# Antibody Fv changes against a Pseudoxanthomonas YdhG-like protein

Target, the YdhG-like domain-containing protein from Pseudoxanthomonas: MVARGASAAGSGDDVAAFMANCTHPLLAVIEALRVQLKALDPTVGEAIKWNAPSFHTREHFATLHLRDPSVVQLILHRGAKARADALHVDDPESLLTWLGPERATLKFVTLAELQARQLALNAVLRQWIAQV

Starting Fv, numbered sequentially along each chain: VH: EVKLHQSGAELVNPGASVKISCKAPGYTFYYNLAEWVKQRPGHGLEWIGEINITVGIANYNEKFKDKATFTADTSSNTAYMQLSSLTSDDSAVYYCAKGTFDYWGQGTTVTVSS VL: DIELTQSPSSMYASLGERVTITCKASQDVDKYLNWFQQKPGKSPKTLIYHADKLKDGVPSRFSGSGSGQDYSLIISSLEFEDMGIYYCLQDLEEPLTFGGGTKLELK

A model of the two together, with the target as the first chain:
């Protein structure tokens, strides 16, 4: 185990402690997004990485970025190491804002916004986790 | 305006350790993160890492993972940074900051004697 | 790591002059770019956060702009008290990284 704030043995406890003490103004959106991500596939786990909830299968692929109190931001990535294989995602509704070839982001401000895009988001996320 | 209060200057021998405190009384941020920054003369600013004071989870810049250890006392809203195995390269001003750098401490000068 | 390159590294400017300092990120930082002022012997002071938001209590002559990889700090009319060193910082990805600084001196 690398010297980090989170550990494998305490991952669920760390997330629970984080959420119990989280006073982000958009907490309802955060909770709904966490539920949606955990429901994508039975292999999806959750831990605290980079001082926010982060979601993984074999590797971390989605991490909340909560430093801006006005938005709930999700960053999609392919873990810590660059991959040799190209990432290809069909995103016909243009949900993703690309920050680099293996990094993309989504932002949500309301529950209604998240719910309206739920199916399209799941389609993008399933493609992403298949390539992690 | 809320100011962070850091412990005072340290003059220490090579190989020793030092522990710097950073307290932000009367102010709460929704993340409650304490950020640690190093500044050597002529070298600008380097992020050492951060600790969430409320939950005790720390993240380190890989460059400093074997140099710095963060702890926190939630009841006093105080963050601590211990620097170990000190060398002359560790002589610097060390700042704490909070609220995504909205508030900065006054700095703590560490001088490692030659 | 995301590298921030500030330009210029130092400059002289006259009172009343418009000053522009730039910060280029090696990757898109999604407007998670902050600006600080540091006067000799003092701790840094936040001027701008989230690329273009002015911190409360900072004079309106300071502004920020930019997106993606390219950001600027602008002082619309330089005052004597604005001398010091200016730093940018990205806080999108860890490790958080600072620019090398821009020293601003009165001509």
């Amino acid at each position: 185990m690398v010297a980090r704030g989170a550990s494998a043995a305490g991952s669920g406890d760390d997330v629970a402690a984080f959420m119990a003490n989280c006073t982000h103004p958009l907490l309802a959106v955060i909770e709904a997004l966490r539920v949606q991500l955990k429901a994508l596939d039975p292999t999806v786990g959750e831990a605290i990485k980079w001082n926010a909830p982060s979601f993984h299968t074999r590797e971390h692929f989605a991490t909340l970025h909560l430093r801006d109190p006005s938005v709930v931001q999700l960053i999609l990535h392919r873990g810590a190491k660059a991959r040799a294989d190209a990432l290809h995602v069909d995103d016909p509704e243009s949900l993703l804002t690309w920050l680099g070839p293996e990094r993309a982001t989504l932002k949500f401000v309301t529950l209604a916004e998240l719910q309206a895009r739920q199916l399209a988001l799941n389609a993008v996320l399933r493609q992403w986790i298949a390539q992690v | 305006e809320v100011k962070l209060h850091q412990s005072g200057a340290e003059l220490v021998n090579p190989g020793a350790s030092v522990k710097i405190s950073c307290k932000a009384p009367g102010y709460t941020f929704y993340y409650n993160l304490a950020e640690w920054v190093k500044q050597r003369p002529g070298h600008g600013l380097e992020w050492i890492g951060e600790i969430n004071i409320t939950v005790g989870i720390a993240n380190y810049n890989e460059k400093f993972k074997d140099k710095a250890t963060f702890t926190a006392d939630t009841s006093s809203n105080t963050a601590y940074m211990q620097l170990s195995s000190l060398t002359s390269d560790d002589s610097a001003v060390y700042y704490c900051a909070k609220g995504t750098f909205d508030y900065w401490g006054q700095g703590t000068t560490v001088t490692v004697s030659s | 790591d995301i590298e921030l390159t500030q330009s210029p590294s130092s400059m002289y400017a006259s009172l009343g002059e418009r000053v522009t300092i730039t910060c280029k990120a090696s990757q898109d930082v999604d407007k998670y770019l902050n600006w600080f002022q540091q006067k000799p012997g003092k701790s840094p002071k936040t001027l701008i956060y989230h690329a273009d938001k002015l911190k409360d209590g900072v004079p309106s002559r300071f502004s920020g702009s930019g997106s993606g990889q390219d950001y600027s700090l602008i002082i619309s009319s330089l005052e004597f008290e604005d001398m010091g060193i200016y730093y940018c910082l990205q806080d999108l990805e860890e490790p958080l990284t600072f620019g090398g600084g821009t020293k601003l001196e009165l001509k």

All structures and binding outcomes here are computed predictions, not laboratory measurements.

## Heavy Y30->F and light D30->Q

Mutant heavy Y30->F, light D30->Q; predicted target binding greatly diminished. In the parent sequence, heavy Y30 in CDR-H1 rests against target T23, H24 and P69 and hydrogen-bonds to the backbone of target L66 and R67. Light D30 in CDR-L1 hydrogen-bonds to target Q73, touches L99 and forms a salt bridge with K107. The candidate loses a hydroxyl and a charge, and with no reliable pose their effects cannot be separated.

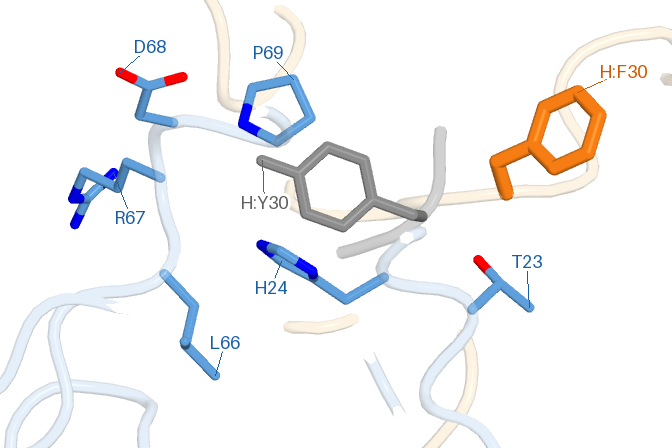
Heavy Y30->F overlaid on the parent pose near target H24, R67 and P69, with the old side chain gray, the new one orange and target residues blue. Only one of the repeated predictions is pictured each time, with dashes for its possible hydrogen bonds; the text goes by what most predictions agree on, which may be fewer bonds.

## Heavy N52->I and light D30->V

Heavy N52->I with light D30->V is likely to be very detrimental to binding, relative to the parent sequence. Heavy N52 in CDR-H2 only grazes target F18 and N51. Valine at light 30 can neither pair with target K107 nor hydrogen-bond to Q73. That is a plausible cause, though the model settles on no pose to confirm it.

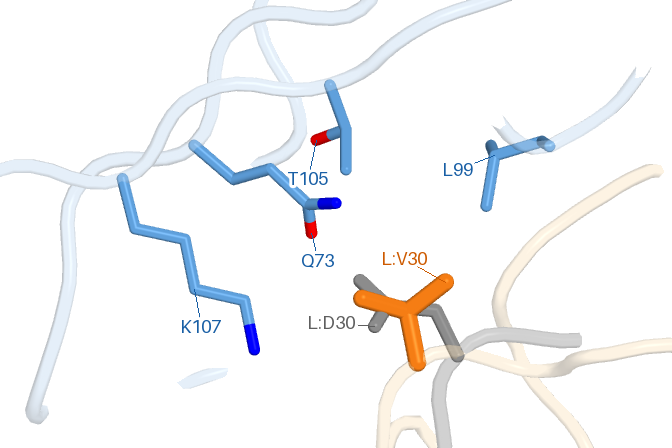
Light D30->V beside target Q73, L99 and K107.

## Heavy N52->D and light Q27->E

Per the model, heavy N52->D with light Q27->E probably impairs recognition of the target. Heavy D52 remains marginal to target F18 and N51. Light E27 turns a hydrogen bond with target R103 into a salt bridge, while heavy Y30 loses contact with target T23. The new charge pair looks attractive, and the contacts do not clearly explain the decline.

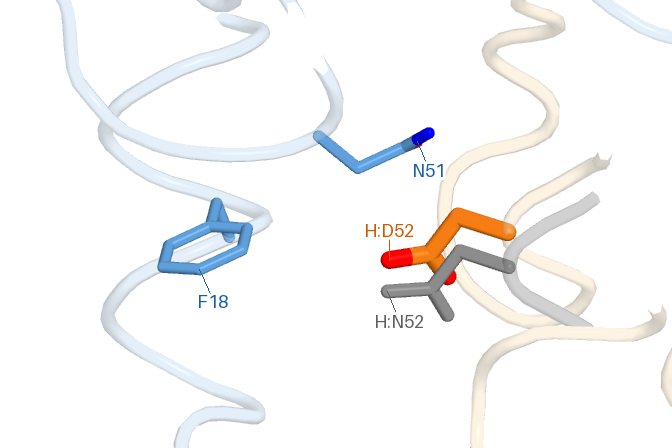
Heavy N52->D near target F18 and N51.

## Heavy Y31->L and light L92->W

The heavy Y31->L, light L92->W candidate is built from the parent sequence and is predicted to be the weaker binder. Heavy L31 still packs against target F18, L66 and R67. Light W92 in CDR-L3 keeps its backbone hydrogen bond to target H65 and adds packing with H65, Q73, I75 and L99.

However, light Q27 and D91 lose their hydrogen bonds to target R103 and H65, respectively, and light D28 leaves target L99. The bulky indole may displace its neighbors, although the heavy change could also contribute.

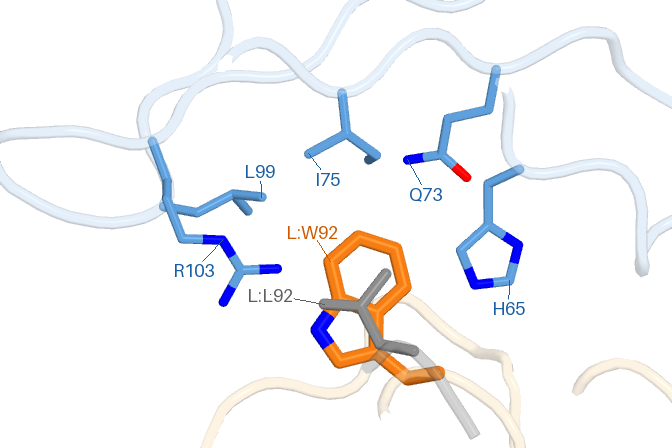
Light L92->W among target H65, Q73, I75 and L99.

## Light Y32->E

Mutant light Y32->E; modelled target binding sharply diminished. Light Y32 lies against target H65, D68 and Q73 and hydrogen-bonds to Q73. The candidate has no dependable pose, but this lone change isolates the position. Losing the ring's broad contact is a likely cause, perhaps aggravated by placing an acid near target D68.

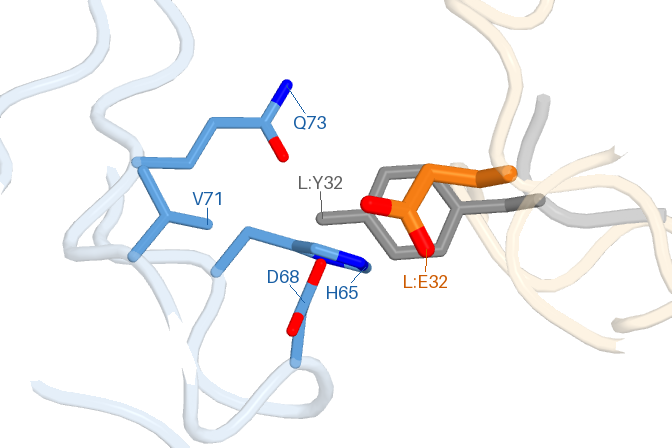
Light Y32->E beside target H65, D68 and Q73.

## Heavy Y30->W and heavy N59->R

Relative to the parent sequence, heavy Y30->W with heavy N59->R is likely detrimental to binding. Heavy W30 keeps the packing with target T23, H24 and P69 and adds R67, but lacks tyrosine's hydrogen bonds to the target backbone. Heavy N59 only brushed target W50 and N51. Arginine packs against both, yet brings its positive charge close to target K49, and light E94 loses its salt bridge to target R67. Repulsion may contribute, so the pair says little about tryptophan alone.

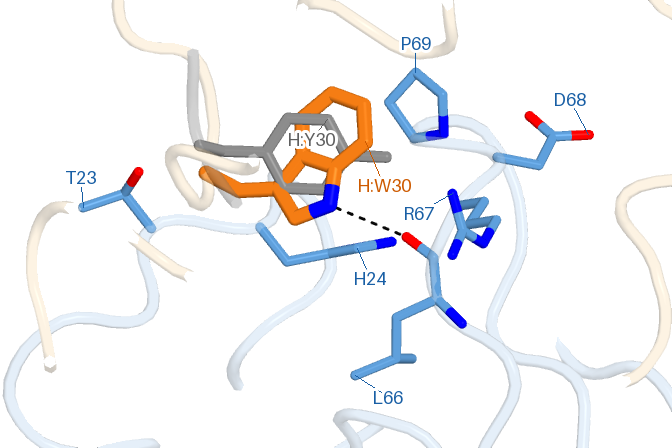
Heavy Y30->W near target T23, H24, R67 and P69.

## Heavy L33->F and light L92->P

Per the model, heavy L33->F with light L92->P probably impairs recognition severely. Heavy L33 sits against target N51, where a ring may be too large. Light L92 hydrogen-bonds through its backbone to target H65, and proline both restricts the backbone and removes its amide hydrogen. No trustworthy pose emerges to distinguish these explanations.

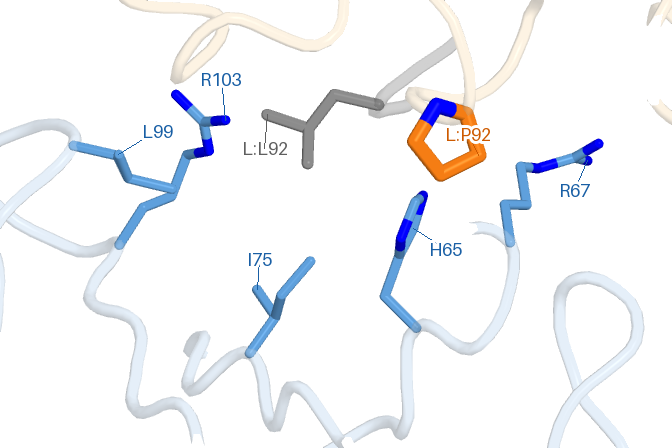
Light L92->P overlaid on the parent pose near target H65, I75 and L99.

## Heavy I53->V and light E94->Q

Built from the parent sequence, the heavy I53->V, light E94->Q candidate is the stronger predicted binder. Heavy 53 makes no stable target contact with either side chain. Light Q94 stays against target W50 but gives up the salt bridge to R67, and heavy Y30 loses its packing with target T23 and H24.

These losses do not explain the gain. Heavy E35 and E50 already pair with target R67, so another acid there may be dispensable. Both changes enter the parent sequence.

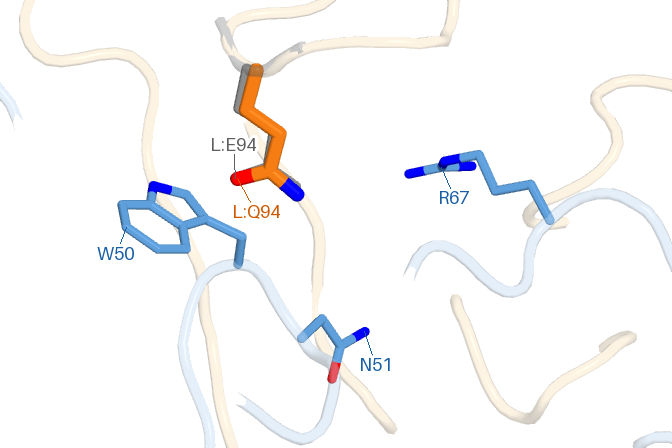
Light E94->Q beside target W50, N51 and R67.

## Light D30->R and light Y32->Q

Mutant light D30->R, light Y32->Q; predicted target binding heavily diminished. Arginine puts a positive charge where aspartate paired with target K107. Glutamine can hydrogen-bond but lacks the ring that covered target H65, D68 and Q73. Either could be responsible, and the pose is too uncertain to tell.

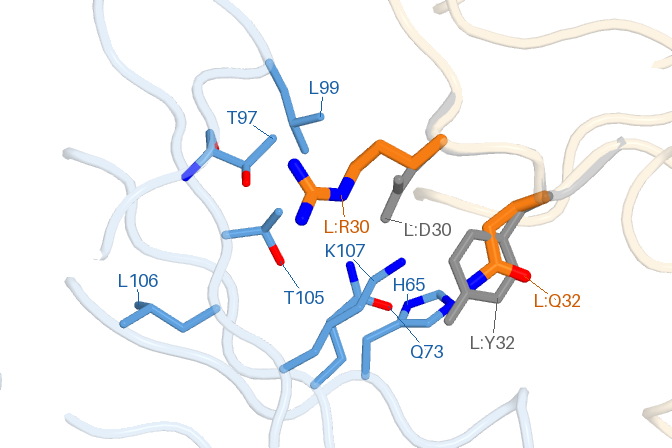
Light D30->R and Y32->Q overlaid on the parent pose near target H65, Q73 and K107.

## Heavy E35->Y and light D30->V

Heavy E35->Y with light D30->V is likely to be far worse for binding than the parent sequence. The changes remove the acids behind two salt bridges, heavy E35 to target R67 and light D30 to target K107. No convincing pose forms. Every replacement of light D30 has fared badly, though always alongside another change.

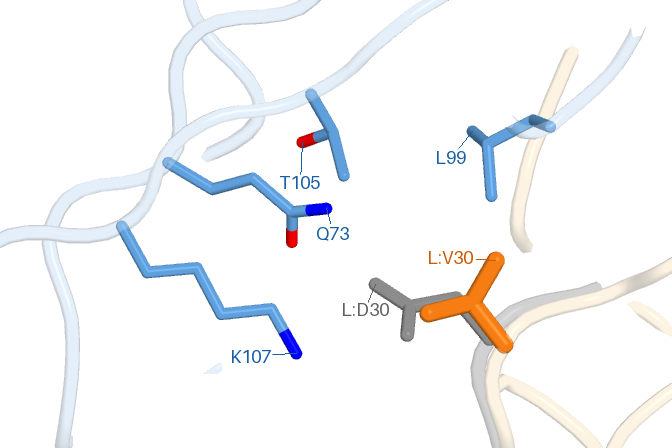
Light D30->V overlaid on the parent pose near target Q73, L99 and K107.

## Heavy T54->D

Per the model, heavy T54->D probably enhances recognition of the target. This CDR-H2 position packs against target N21 both before and after the change. The gains appear in CDR-H1, where heavy Y30 regains target H24 and heavy Y31 forms a hydrogen bond to the backbone of target N51. Aspartate may therefore help indirectly, by adjusting how the loops sit. Heavy D54 joins the parent sequence.

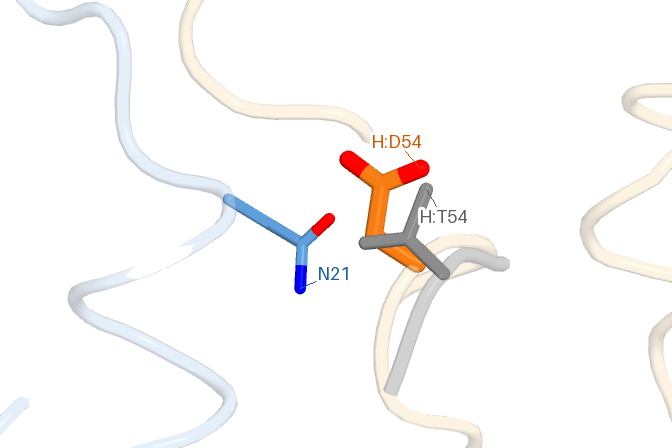
Heavy T54->D beside target N21.

## Heavy F29->L and light Y32->R

The heavy F29->L, light Y32->R candidate derives from the updated parent sequence and is expected to bind far more weakly. Heavy F29 has only a glancing contact with target T23, though it may support its own loop. Arginine at light 32 could in principle pair with target D68, yet no reliable pose results. This fits a need for tyrosine's ring, without clearing the heavy change.

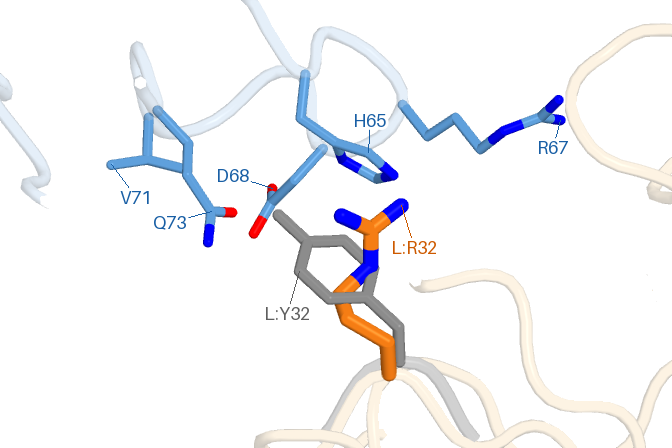
Light Y32->R overlaid on the parent pose near target H65, D68 and Q73.

## Heavy Y30->N and heavy N52->G

Mutant heavy Y30->N, heavy N52->G; computed target binding strongly diminished. In the current parent sequence, heavy Y30 contacts target H24, P25 and P69 and hydrogen-bonds to the R67 backbone. The smaller asparagine merely skims target R67, and heavy G52 makes no lasting contact. Heavy G99 gains a backbone hydrogen bond to target R67, but heavy Y31 loses its bond to target N51. The missing aromatic surface probably matters, and glycine may also loosen CDR-H2.

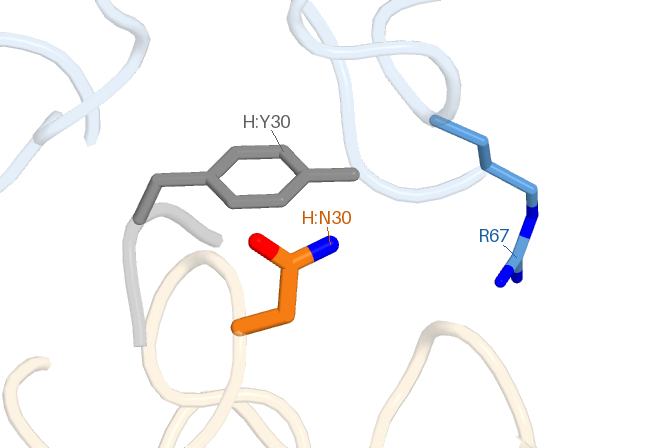
Heavy Y30->N near target R67, with the parent binder overlaid on the candidate's pose.

## Heavy D54->N and light Y32->R

Heavy D54->N with light Y32->R is likely to harm binding greatly, relative to the parent sequence. Asparagine keeps the shape of the residue against target N21 but drops its charge. Arginine again replaces the ring against target H65, D68 and Q73, and the pose is again unresolved. Because every change at light Y32 has been costly, this reveals little about heavy N54.

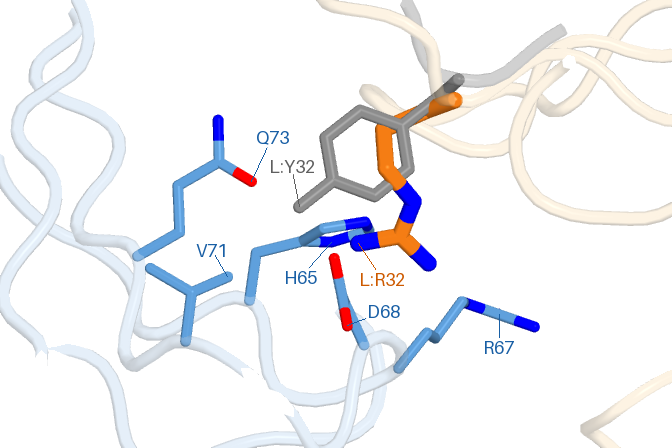
Light Y32->R beside target H65, D68 and Q73.

## Heavy Y30->W and light L96->I

Per the model, heavy Y30->W with light L96->I probably enhances recognition of the target. Heavy W30 gives up tyrosine's contact with target P25 and its hydrogen bond to the R67 backbone. It now packs against target H24, L66, R67 and P69, and its own backbone hydrogen-bonds to target T23. Light 96 only grazes target R67 with either side chain, but nearby light D91 gains a salt bridge to R67 and light L92 packs against target H65.

The earlier tryptophan candidate carried heavy R59 in a different background, so neither change here earns sole credit. Both are carried forward.

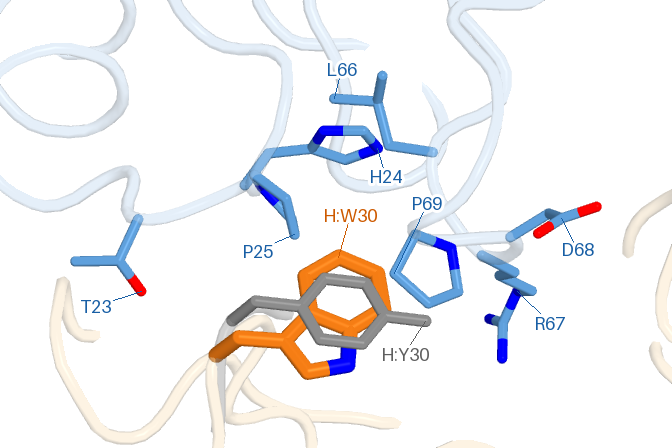
Heavy Y30->W among target T23, H24, L66, R67 and P69.

## Final design and what the target favors

The best design combines heavy Y30->W, I53->V and T54->D with light E94->Q and L96->I. It has a confidently modelled interface and is predicted to bind far better than the start.

Final sequence: VH: EVKLHQSGAELVNPGASVKISCKAPGYTFWYNLAEWVKQRPGHGLEWIGEINVDVGIANYNEKFKDKATFTADTSSNTAYMQLSSLTSDDSAVYYCAKGTFDYWGQGTTVTVSS VL: DIELTQSPSSMYASLGERVTITCKASQDVDKYLNWFQQKPGKSPKTLIYHADKLKDGVPSRFSGSGSGQDYSLIISSLEFEDMGIYYCLQDLEQPITFGGGTKLELK

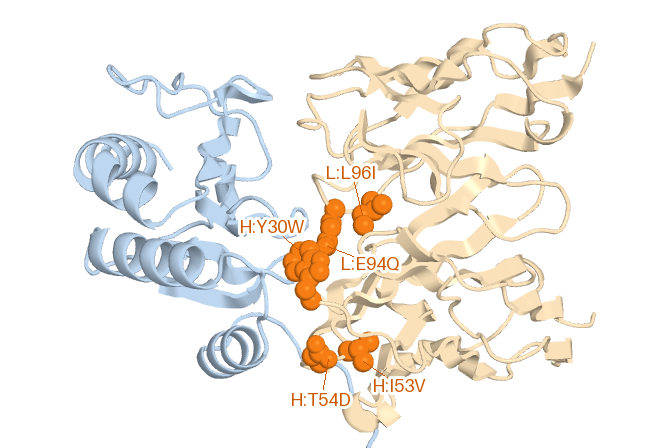
The final complex, with the target pale blue, the binder pale orange and side chains that differ from the start as orange spheres.

The predictions favor surrounding target R67 with acids at heavy 35, heavy 50 and light 91, and with aromatic rings at heavy 30 and 31. A large ring at heavy 30 also covers target H24 and P69. Aspartate is preferred to threonine at heavy 54, beside target N21, while heavy V55 and I57 supply hydrophobic contact around target A17, F18 and I48.

On the light chain, the clearest predicted preference is tyrosine at 32, against target H65, D68 and Q73. Aspartate at light 30 appears to suit target Q73 and K107, light Q27 and E93 engage target R103, and neutral glutamine at light 94 fits against target W50.

The predictions argue most directly against replacing light Y32. Paired changes also suggest avoiding loss of the acids at light 30 and heavy 35, a small side chain at heavy 30, a ring at heavy 33, positive charge near target K49, and tryptophan or proline at light 92. An added salt bridge or extra packing does not by itself ensure better predicted binding.